The binding site in this document poses a mixed problem: aromatic and aliphatic side chains sit beside several arginines and a lone glutamate. A binder has to bury grease and answer charge within one small footprint, and a side chain that suits one part may be wasted a few residues away.

The target is the molybdopterin synthase sulfur carrier subunit from Paracoccaceae, a small protein that carries sulfur for molybdenum cofactor synthesis. The binder is an antibody Fv. Nobody has made or tested any of these antibodies: the structures are computed models, and every effect on binding is a prediction.

Target sequence: MVEINLWSGLRRLAGDQVVIPVTGSTVRAILDALVAAHPALAPVIKAGVSVSVNGEIVTDLNAPVAETDEVYLIQRIKGG
Starting antibody, heavy then light chain: VH: QVQLQESGPGLVEPSGTLSLTCAVSGGSISDDPGWTWVRQTPGTGLEWIGEIHLKVGTFYNPSLKSRVTISVDKSKNQFSLKLSSVIAADTAAYYCARHDFYDGYFDYWGQGTLVTVSS VL: DIQMTQSPSSLSASVGDRVSITCRASQNIDLIVNWYQQKPGKAPKLLINADGNLASGVPSRVSGSGSGTDFTLTISSLQSEDFATYYCQQGLVIPLTFGQGTKVEIK

Computed backbone of the complex, before any changes:
């Protein structure tokens, strides 16, 4: 399973958890699995979040994700 | 218990570079999630400058992004701020702070250091 | 950027008074607000985090409420150590932004 790390602002939307294991092999799949596990996260994820994989922001939702990857959801970055 | 302390020159000439260091004691900078700079003026209040998170990345306020660099020196247990091309509006009290990514707020702050951009 | 607008800018109160400070976000930030207290010459101190929990050492007379765009910090019985400036801060969107502050002064 892939462990998704959430910033603290999402804790109450994620059943008081900040590390959530999900099944998936792409950024899209793990985000879909996260919302399925915790539906209260859907509005924040739909509005946009930034995804960091192994210390790099990933914009391609089809990018592969391995079970050993360090995955973080971070705040949406406003374009300026 | 983690403690943070800002240091650096209190005066910077216009168009020069503001350079500050935050020394971390009572814990390892490598063990904690995010290291942040915030500044404050009486007129503009608190302004988030940016944050470096050793596992997630480095993030800057878009209003400052072209002029700001935040970096970590693990061997000295310190992180730093550089702000280039300074102007009078950059005169402020500068704070370093810890942002606990999981617990989610700025829980430890330095005492603050005043930096004045002289004209 | 998300603007955080506090009301009032300042207020005068006596020990024992109930005090409420409001903060309005320029767009929906769900529950993702933090509150800080700052005394002259000191760094801000966290009071209430985005989880809705009081920070360590914060007395139970301090509470937060609200969601969406409208948030309130309440001090139920003001004490002498509560005279300070209070800030709200949104944690949903980078850049993270603070309210302009509310100064609570002795009457």
């Amino acid at each position: 399973m892939v462990e998704i790390n959430l910033w603290s602002g999402l804790r109450r939307l994620a059943g008081d958890q900040v590390v959530i294991p999900v099944t998936g092999s792409t950024v899209r799949a793990i985000l879909d699995a996260l919302v399925a596990a915790h539906p209260a996260l859907a509005p924040v994820i739909k509005a946009g979040v930034s995804v960091s994989v192994n210390g790099e922001i990933v914009t391609d939702l089809n990018a592969p994700v391995a079970e050993t990857d360090e995955v973080y959801l971070i705040q949406r970055i406003k374009g300026g | 218990q983690v403690q943070l302390q800002e240091s650096g020159p209190g005066l910077v000439e216009p168009s020069g570079t503001l350079s500050l260091t935050c020394a971390v004691s009572g814990g390892s900078i490598s063990d904690d999630p995010g290291w942040t700079w915030v500044r404050q003026t009486p007129g503009t209040g608190l302004e988030w400058i940016g944050e470096i998170h050793l596992k997630v990345g480095t993030f800057y306020n878009p209003s400052l992004k072209s002029r700001v660099t935040i970096s970590v020196d693990k061997s000295k247990n310190q992180f730093s701020l550089k702000l280039s091309s300074v102007i009078a509006a950059d005169t402020a009290a500068y704070y370093c702070a810890r942002h606990d990514f999981y617990d989610g707020y700025f829980d430890y702050w330095g005492q603050g250091t005043l930096v004045t951009v002289s004209s | 950027d998300i603007q955080m607008t506090q009301s009032p800018s300042s207020l005068s109160a006596s020990v024992g008074d109930r005090v409420s400070i409001t903060c309005r976000a320029s767009q929906n930030i769900d529950l993702i607000v933090n509150w800080y207290q700052q005394k002259p010459g000191k760094a801000p101190k966290l009071l209430i985090n985005a989880d809705g929990n009081l920070a360590s050492g914060v007395p139970s007379r301090v509470s937060g409420s609200g969601s969406g765009t409208d948030f309130t910090l309440t001090i139920s019985s003001l004490q002498s150590e509560d005279f300070a400036t209070y800030y709200c801060q949104q944690g949903l969107v980078i850049p993270l932004t603070f309210g302009q502050g509310t100064k609570v002064e002795i009457k």

Antibody residues carry the prefix H: or L: and are numbered straight along each chain as shown; residues without a prefix belong to the target. In the starting model, H:F101 sat among N5, L6, W7, Y72 and I74, H:K55 paired with E70, and H:D103 and L:D51 both paired with R11. Each step below was compared with the current lead, the best design up to that point.

The first step combined two mutations in CDR-H3, H:G104->Y and H:Y105->F. Predicted affinity was lower, and the starting design remained the current lead. H:G104 had made a backbone H-bond to S8, while H:Y105 only grazed that residue. The model could not place the mutated loop reliably, so its new contacts are unknown. Perhaps a bulky tyrosine did not fit where glycine had sat close to the target.

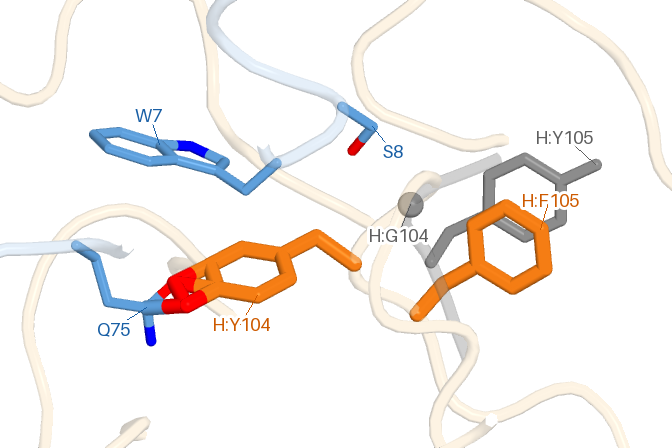
Close-up of H:G104->Y and H:Y105->F near target W7, S8 and Q75, with old side chains gray, new ones orange and target residues blue. Throughout, dashed lines are the polar contacts of just the one model drawn; the description keeps to bonds found in a majority of the models.

Next came H:K55->N in CDR-H2, H:Y105->S in CDR-H3 and L:D51->Q in CDR-L2. Predicted binding was much weaker, so the lead did not change. H:K55 had formed a salt bridge with E70 and rested on Y72; L:D51 had formed one with R11. Neither replacement carries a charge, which probably cost both pairings, though no trustworthy model of the mutant was available to confirm it.

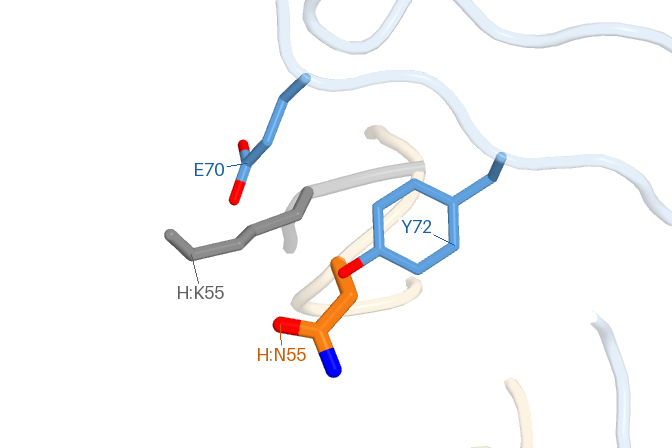
Close-up of H:K55->N beside target E70 and Y72.

The following step joined H:Y60->W in CDR-H2 to H:D103->R in CDR-H3. This pair ranked better and became the current lead. The contacts do not explain why: residue 60 had no lasting contact before or after, and H:D103 gave up a salt bridge with R11 for an arginine lying near that same positive charge. Small shifts appeared elsewhere, including new contact between H:H99 and W7.

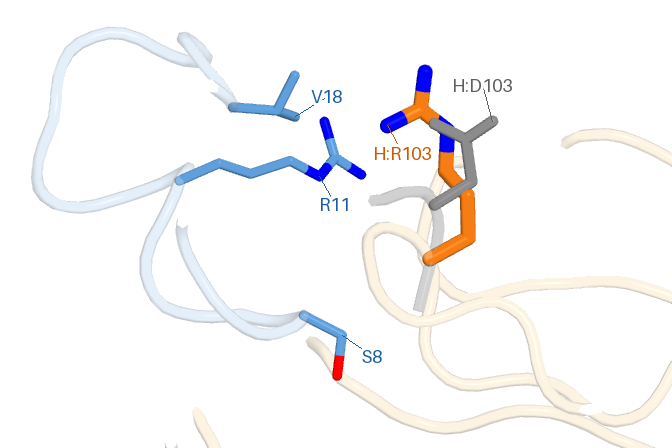
Close-up of H:D103->R near target S8, R11 and V18.

H:F101->L in CDR-H3 was then paired with L:L31->F in CDR-L1. The combination was predicted to diminish binding sharply, and the lead was kept. H:F101 had filled a pocket of contacts with N5, L6, W7, Y72 and I74, while L:L31 lay against R12. Leucine is greasy but smaller and not aromatic, so it may have filled that space less well; the mutant model was too uncertain to show it.

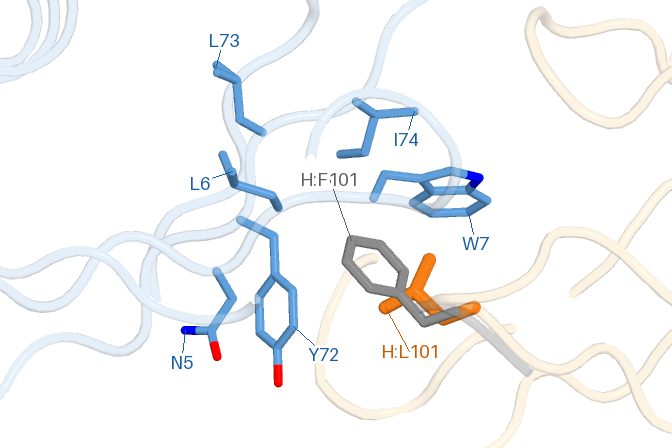
Close-up of H:F101->L among target N5, L6, W7, Y72, L73 and I74.

Three mutations followed together: H:G104->M in CDR-H3, L:L31->I in CDR-L1 and L:I94->Q in CDR-L3. The trio ranked far worse and was dropped. In the lead, L:I94 touched W7 and R76 and held Q75 and I77 through backbone H-bonds, while H:G104 was only just within reach of S8. A polar glutamine was probably a poorer partner for W7 than isoleucine, but the three changes cannot be separated, and the mutant's contacts could not be resolved.

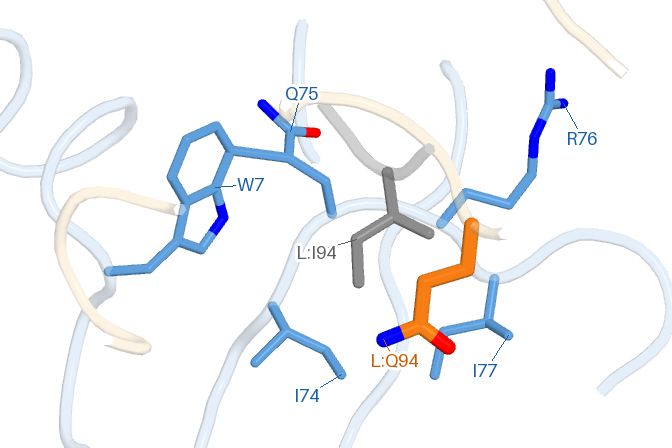
Close-up of L:I94->Q near target W7, I74, Q75, R76 and I77.

Two tyrosines were tried next, H:L54->Y in CDR-H2 and H:G104->Y in CDR-H3. Predicted affinity was far lower, leaving the lead in place. Both original residues made only slight contact, H:L54 with G55 and H:G104 with S8. Little was there to lose, so the added bulk may itself have been the trouble, although the model settled on no dependable arrangement.

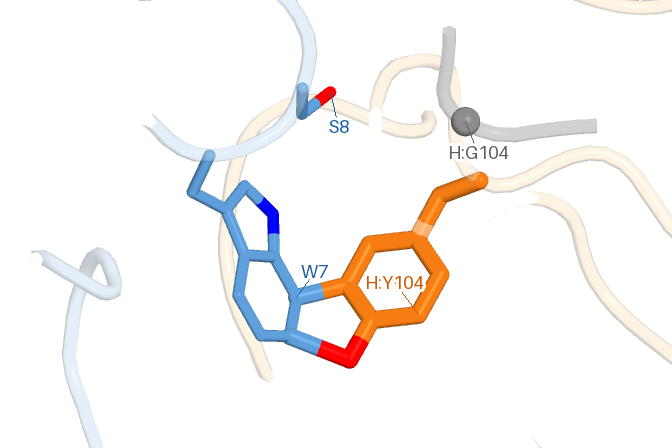
Close-up of H:G104->Y near target W7 and S8.

The next step changed neighbors in CDR-H3, H:F101->V and H:Y102->W. Predicted binding was much weaker, and the lead stood. H:F101 still held its greasy cluster, and H:Y102 reached N5 with an H-bond while touching V18. Valine is much smaller than phenylalanine and probably left part of the cluster unfilled. The part played by tryptophan is unclear, since no firm model emerged.

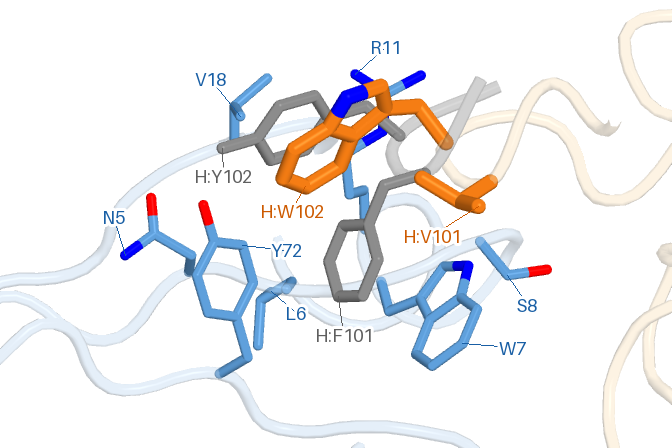
Close-up of H:F101->V and H:Y102->W near target N5, L6, W7, S8, R11, V18 and Y72.

H:V56->Y in CDR-H2, H:F101->Q in CDR-H3 and L:I94->Q in CDR-L3 were tested as a set. It ranked far worse and was not carried forward. H:V56 had touched Y72 and I74 and made a backbone H-bond to S52, so all three positions bordered greasy target residues. Putting polar glutamine at two of them likely weakened that burial, but the mutant's placement was again unreliable.

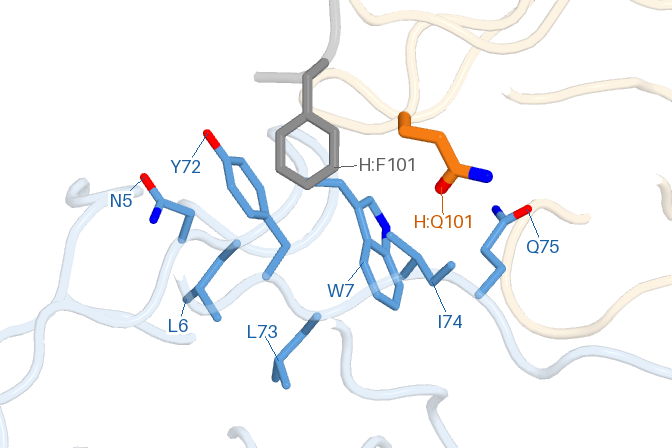
Close-up of H:F101->Q near target N5, L6, W7, Y72, L73, I74 and Q75.

H:Y102->H in CDR-H3 was combined with L:L92->Y in CDR-L3. The pair was predicted to boost binding greatly, and it became the current lead. H:H102 kept its contact with N5 and V18, and its side chain gained an H-bond to the backbone of L6. L:Y92 held on to its backbone H-bond to W7 and its contact with G9, and added Q75. A larger, partly polar tyrosine plausibly suited that mixed spot, but the step does not show which mutation mattered more.

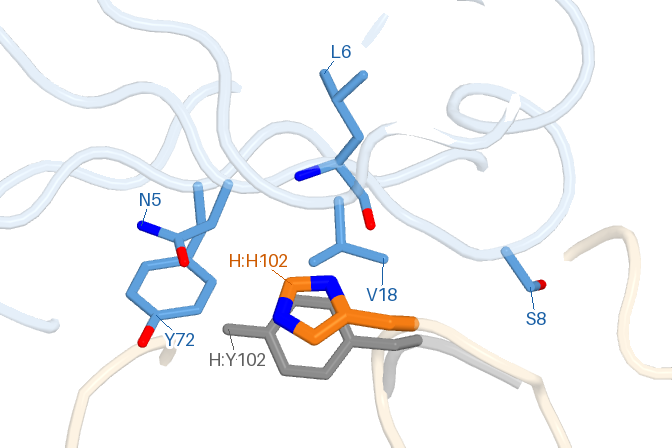
Close-up of H:Y102->H near target N5, L6, S8, V18 and Y72.

Two CDR-H2 mutations came next, H:K55->R and H:G57->L. Together they lowered predicted affinity, so the lead was unchanged. H:R55 kept every contact of the lysine, including the E70 salt bridge. H:L57 gained contact with I57, but H:F59 lost I57 and R76. The new leucine may simply have taken over surface that the phenylalanine already covered.

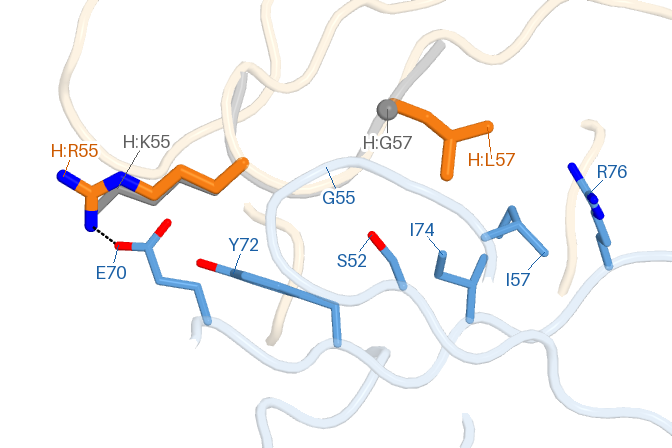
Close-up of H:K55->R and H:G57->L near target S52, G55, I57, E70, Y72, I74 and R76.

H:K55->R returned with another CDR-H2 mutation, H:H53->Y, and with L:V93->A in CDR-L3. This set ranked worse and was set aside. The arginine still paired with E70, but H:Y53 lost the histidine's contact with Y72, and L:A93 kept Q75 and I77 while losing R76. Alanine's smaller side chain probably explains that last loss; how much each change contributed is unknown.

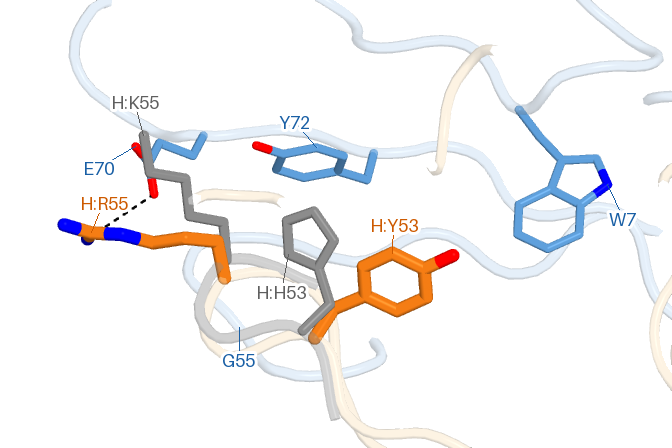
Close-up of H:K55->R and H:H53->Y near target W7, G55, E70 and Y72.

The pair H:K55->R and H:G57->L was then tried again with L:I32->E in CDR-L1. Predicted binding was about level with the lead, which was retained. H:F59 again lost I57, but L:E32 exchanged the isoleucine's contacts with S8 and G9 for salt bridges with R11 and R12. Since the heavy-chain pair had ranked worse without it, the glutamate probably offset that loss, as a negative charge facing two arginines might.

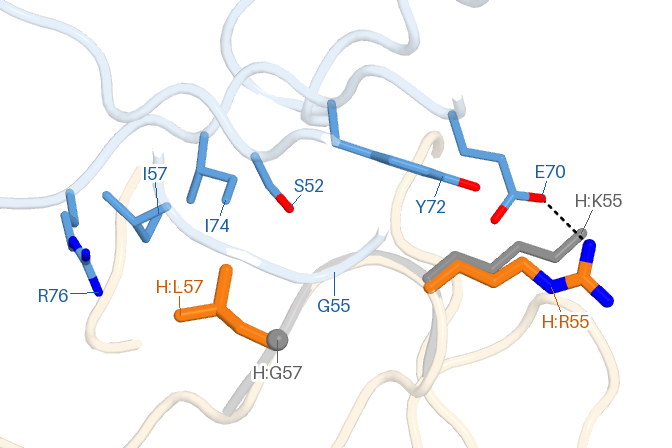
Close-up of H:K55->R and H:G57->L, from the step that also carried L:I32->E, near target S52, G55, I57, E70, Y72, I74 and R76.

Another three-part step put H:W60->P in CDR-H2 alongside L:Y92->K and L:I94->Y in CDR-L3. Predicted binding was weaker, and the lead held. L:Y94 kept the isoleucine's contacts and added I74, but L:K92 lost G9, and contacts disappeared elsewhere, among them H:V56 with I74 and L:D30 with R12. One possible reason is that another positive charge was unwelcome near a site already rich in arginine.

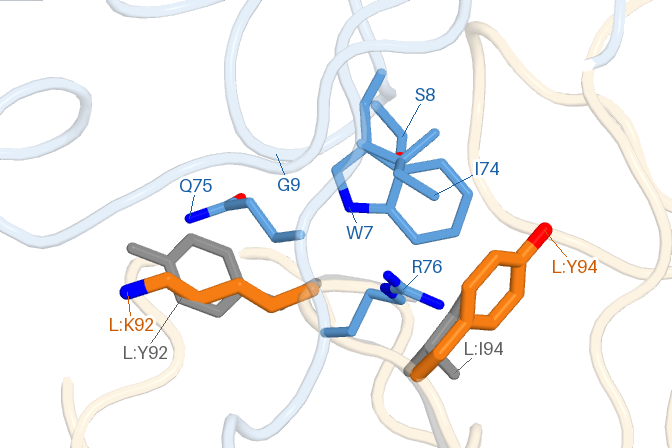
Close-up of L:I94->Y and L:Y92->K near target W7, S8, G9, I74, Q75 and R76.

H:F59->W in CDR-H2 was joined to L:D51->N in CDR-L2. The result was a lower predicted affinity and no change of lead. H:W59 moved from I57 and R76 to I74, while L:N51 lost the salt bridge with R11 and merely skimmed R12. Asparagine has no charge to offer an arginine, a likely part of the cost, though the tryptophan may have contributed too.

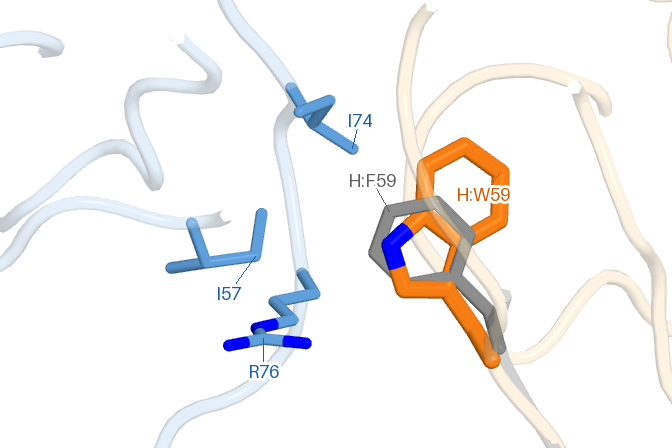
Close-up of H:F59->W near target I57, I74 and R76.

Two CDR-H2 residues then became greasy, H:H53->M and H:K55->L. The design ranked about the same as the lead, which stayed. That was notable given the contacts lost: H:M53 no longer touched Y72, and H:L55 had neither the salt bridge with E70 nor the contact with Y72, keeping only its backbone H-bond with G55 and some contact with E70. The contacts do not show what made up for this.

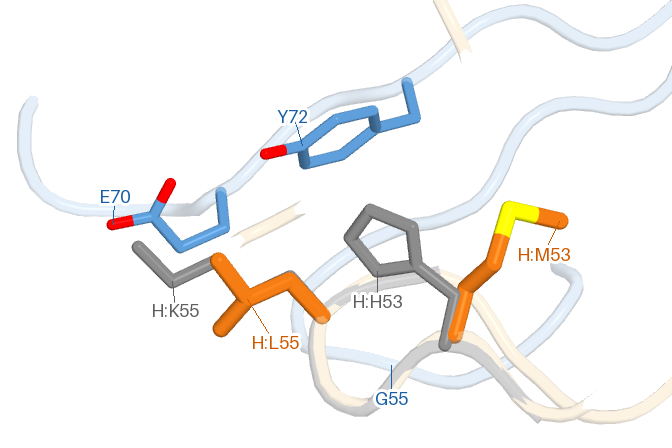
Close-up of H:K55->L and H:H53->M near target G55, E70 and Y72.

Three aromatic replacements were made at once, H:V56->F and H:F59->Y in CDR-H2 and L:Y92->W in CDR-L3. They were predicted to diminish binding strongly, so the lead survived. H:F56 still touched Y72 and I74 but lost its backbone H-bond to S52; H:Y59 exchanged I57 and R76 for I74 and I77; L:W92 lost Q75. H:H102 also lost its H-bonds to L6 and R11. The larger side chain at 56 may have crowded the loop, though the blame cannot be divided.

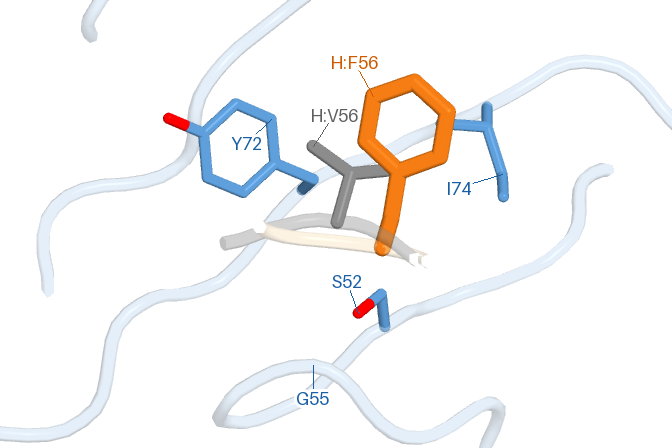
Close-up of H:V56->F near target S52, G55, Y72 and I74.

The last step brought back H:K55->R and L:I32->E, now with L:I94->M in CDR-L3. It ranked better and became the lead. H:R55 matched the lysine's contacts, L:E32 again paired with R11 and R12, and L:M94 kept the isoleucine's contacts while adding I74. L:D51 also gained a salt bridge with R12, although H:H53 lost Y72. More negative charge facing the arginines, plus a greasy side chain with longer reach, is a plausible explanation for the combined gain.

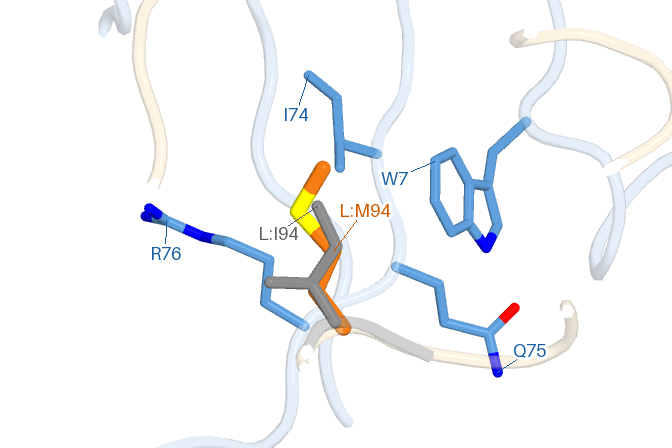
Close-up of L:I94->M near target W7, I74, Q75 and R76.

That design was the overall best, and its predicted affinity was far higher than that of the start. It differs by H:K55->R, H:Y60->W, H:Y102->H, H:D103->R, L:I32->E, L:L92->Y and L:I94->M.

Final antibody, heavy then light chain: VH: QVQLQESGPGLVEPSGTLSLTCAVSGGSISDDPGWTWVRQTPGTGLEWIGEIHLRVGTFWNPSLKSRVTISVDKSKNQFSLKLSSVIAADTAAYYCARHDFHRGYFDYWGQGTLVTVSS VL: DIQMTQSPSSLSASVGDRVSITCRASQNIDLEVNWYQQKPGKAPKLLINADGNLASGVPSRVSGSGSGTDFTLTISSLQSEDFATYYCQQGYVMPLTFGQGTKVEIK

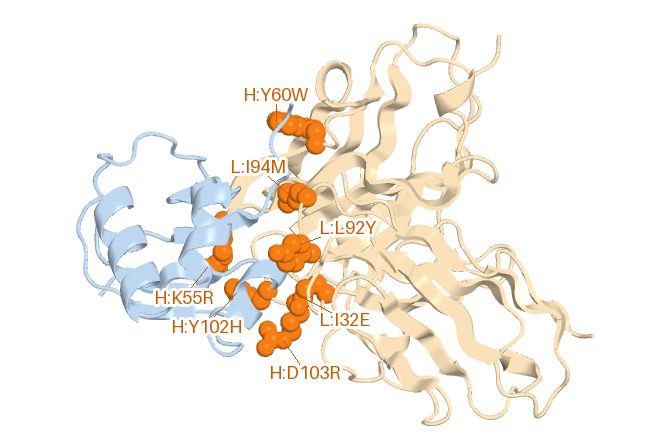
The whole final complex, with the target pale blue, the antibody pale orange, and the side chains that differ from the start shown as orange spheres.

Taken together, the predictions favor a greasy center with charge placed around it. H:F101 is the clearest anchor: leucine, valine and glutamine all accompanied large losses there, always with other mutations, so a large aromatic side chain is the safe choice. H:V56 and H:F59 also looked best unchanged, since larger or altered aromatics at these positions came only with losses. At L:94, an aliphatic or methionine side chain suits W7, I74 and R76, whereas glutamine appeared only in much weaker designs.

Facing R11 and R12, the predictions favor acids at L:32 and L:51. The support is firmer for L:E32, which seemed to rescue a weaker pair; at L:51, both uncharged replacements came with losses. Opposite E70, lysine or arginine at H:55 makes sensible chemistry, but leucine there cost nothing overall in its one trial, so that salt bridge should not be treated as essential. H:R103 is a reminder that charge matching does not explain everything here.

Tyrosine at L:92 and histidine at H:102 arrived together in the largest gain, and both are worth keeping. The main things to avoid are bulk at H:G104, which failed in every combination tried, polar side chains in the greasy center, and loss of negative charge beside the arginines. Most mutations were tested in company, so these are preferences to test one at a time, not settled rules.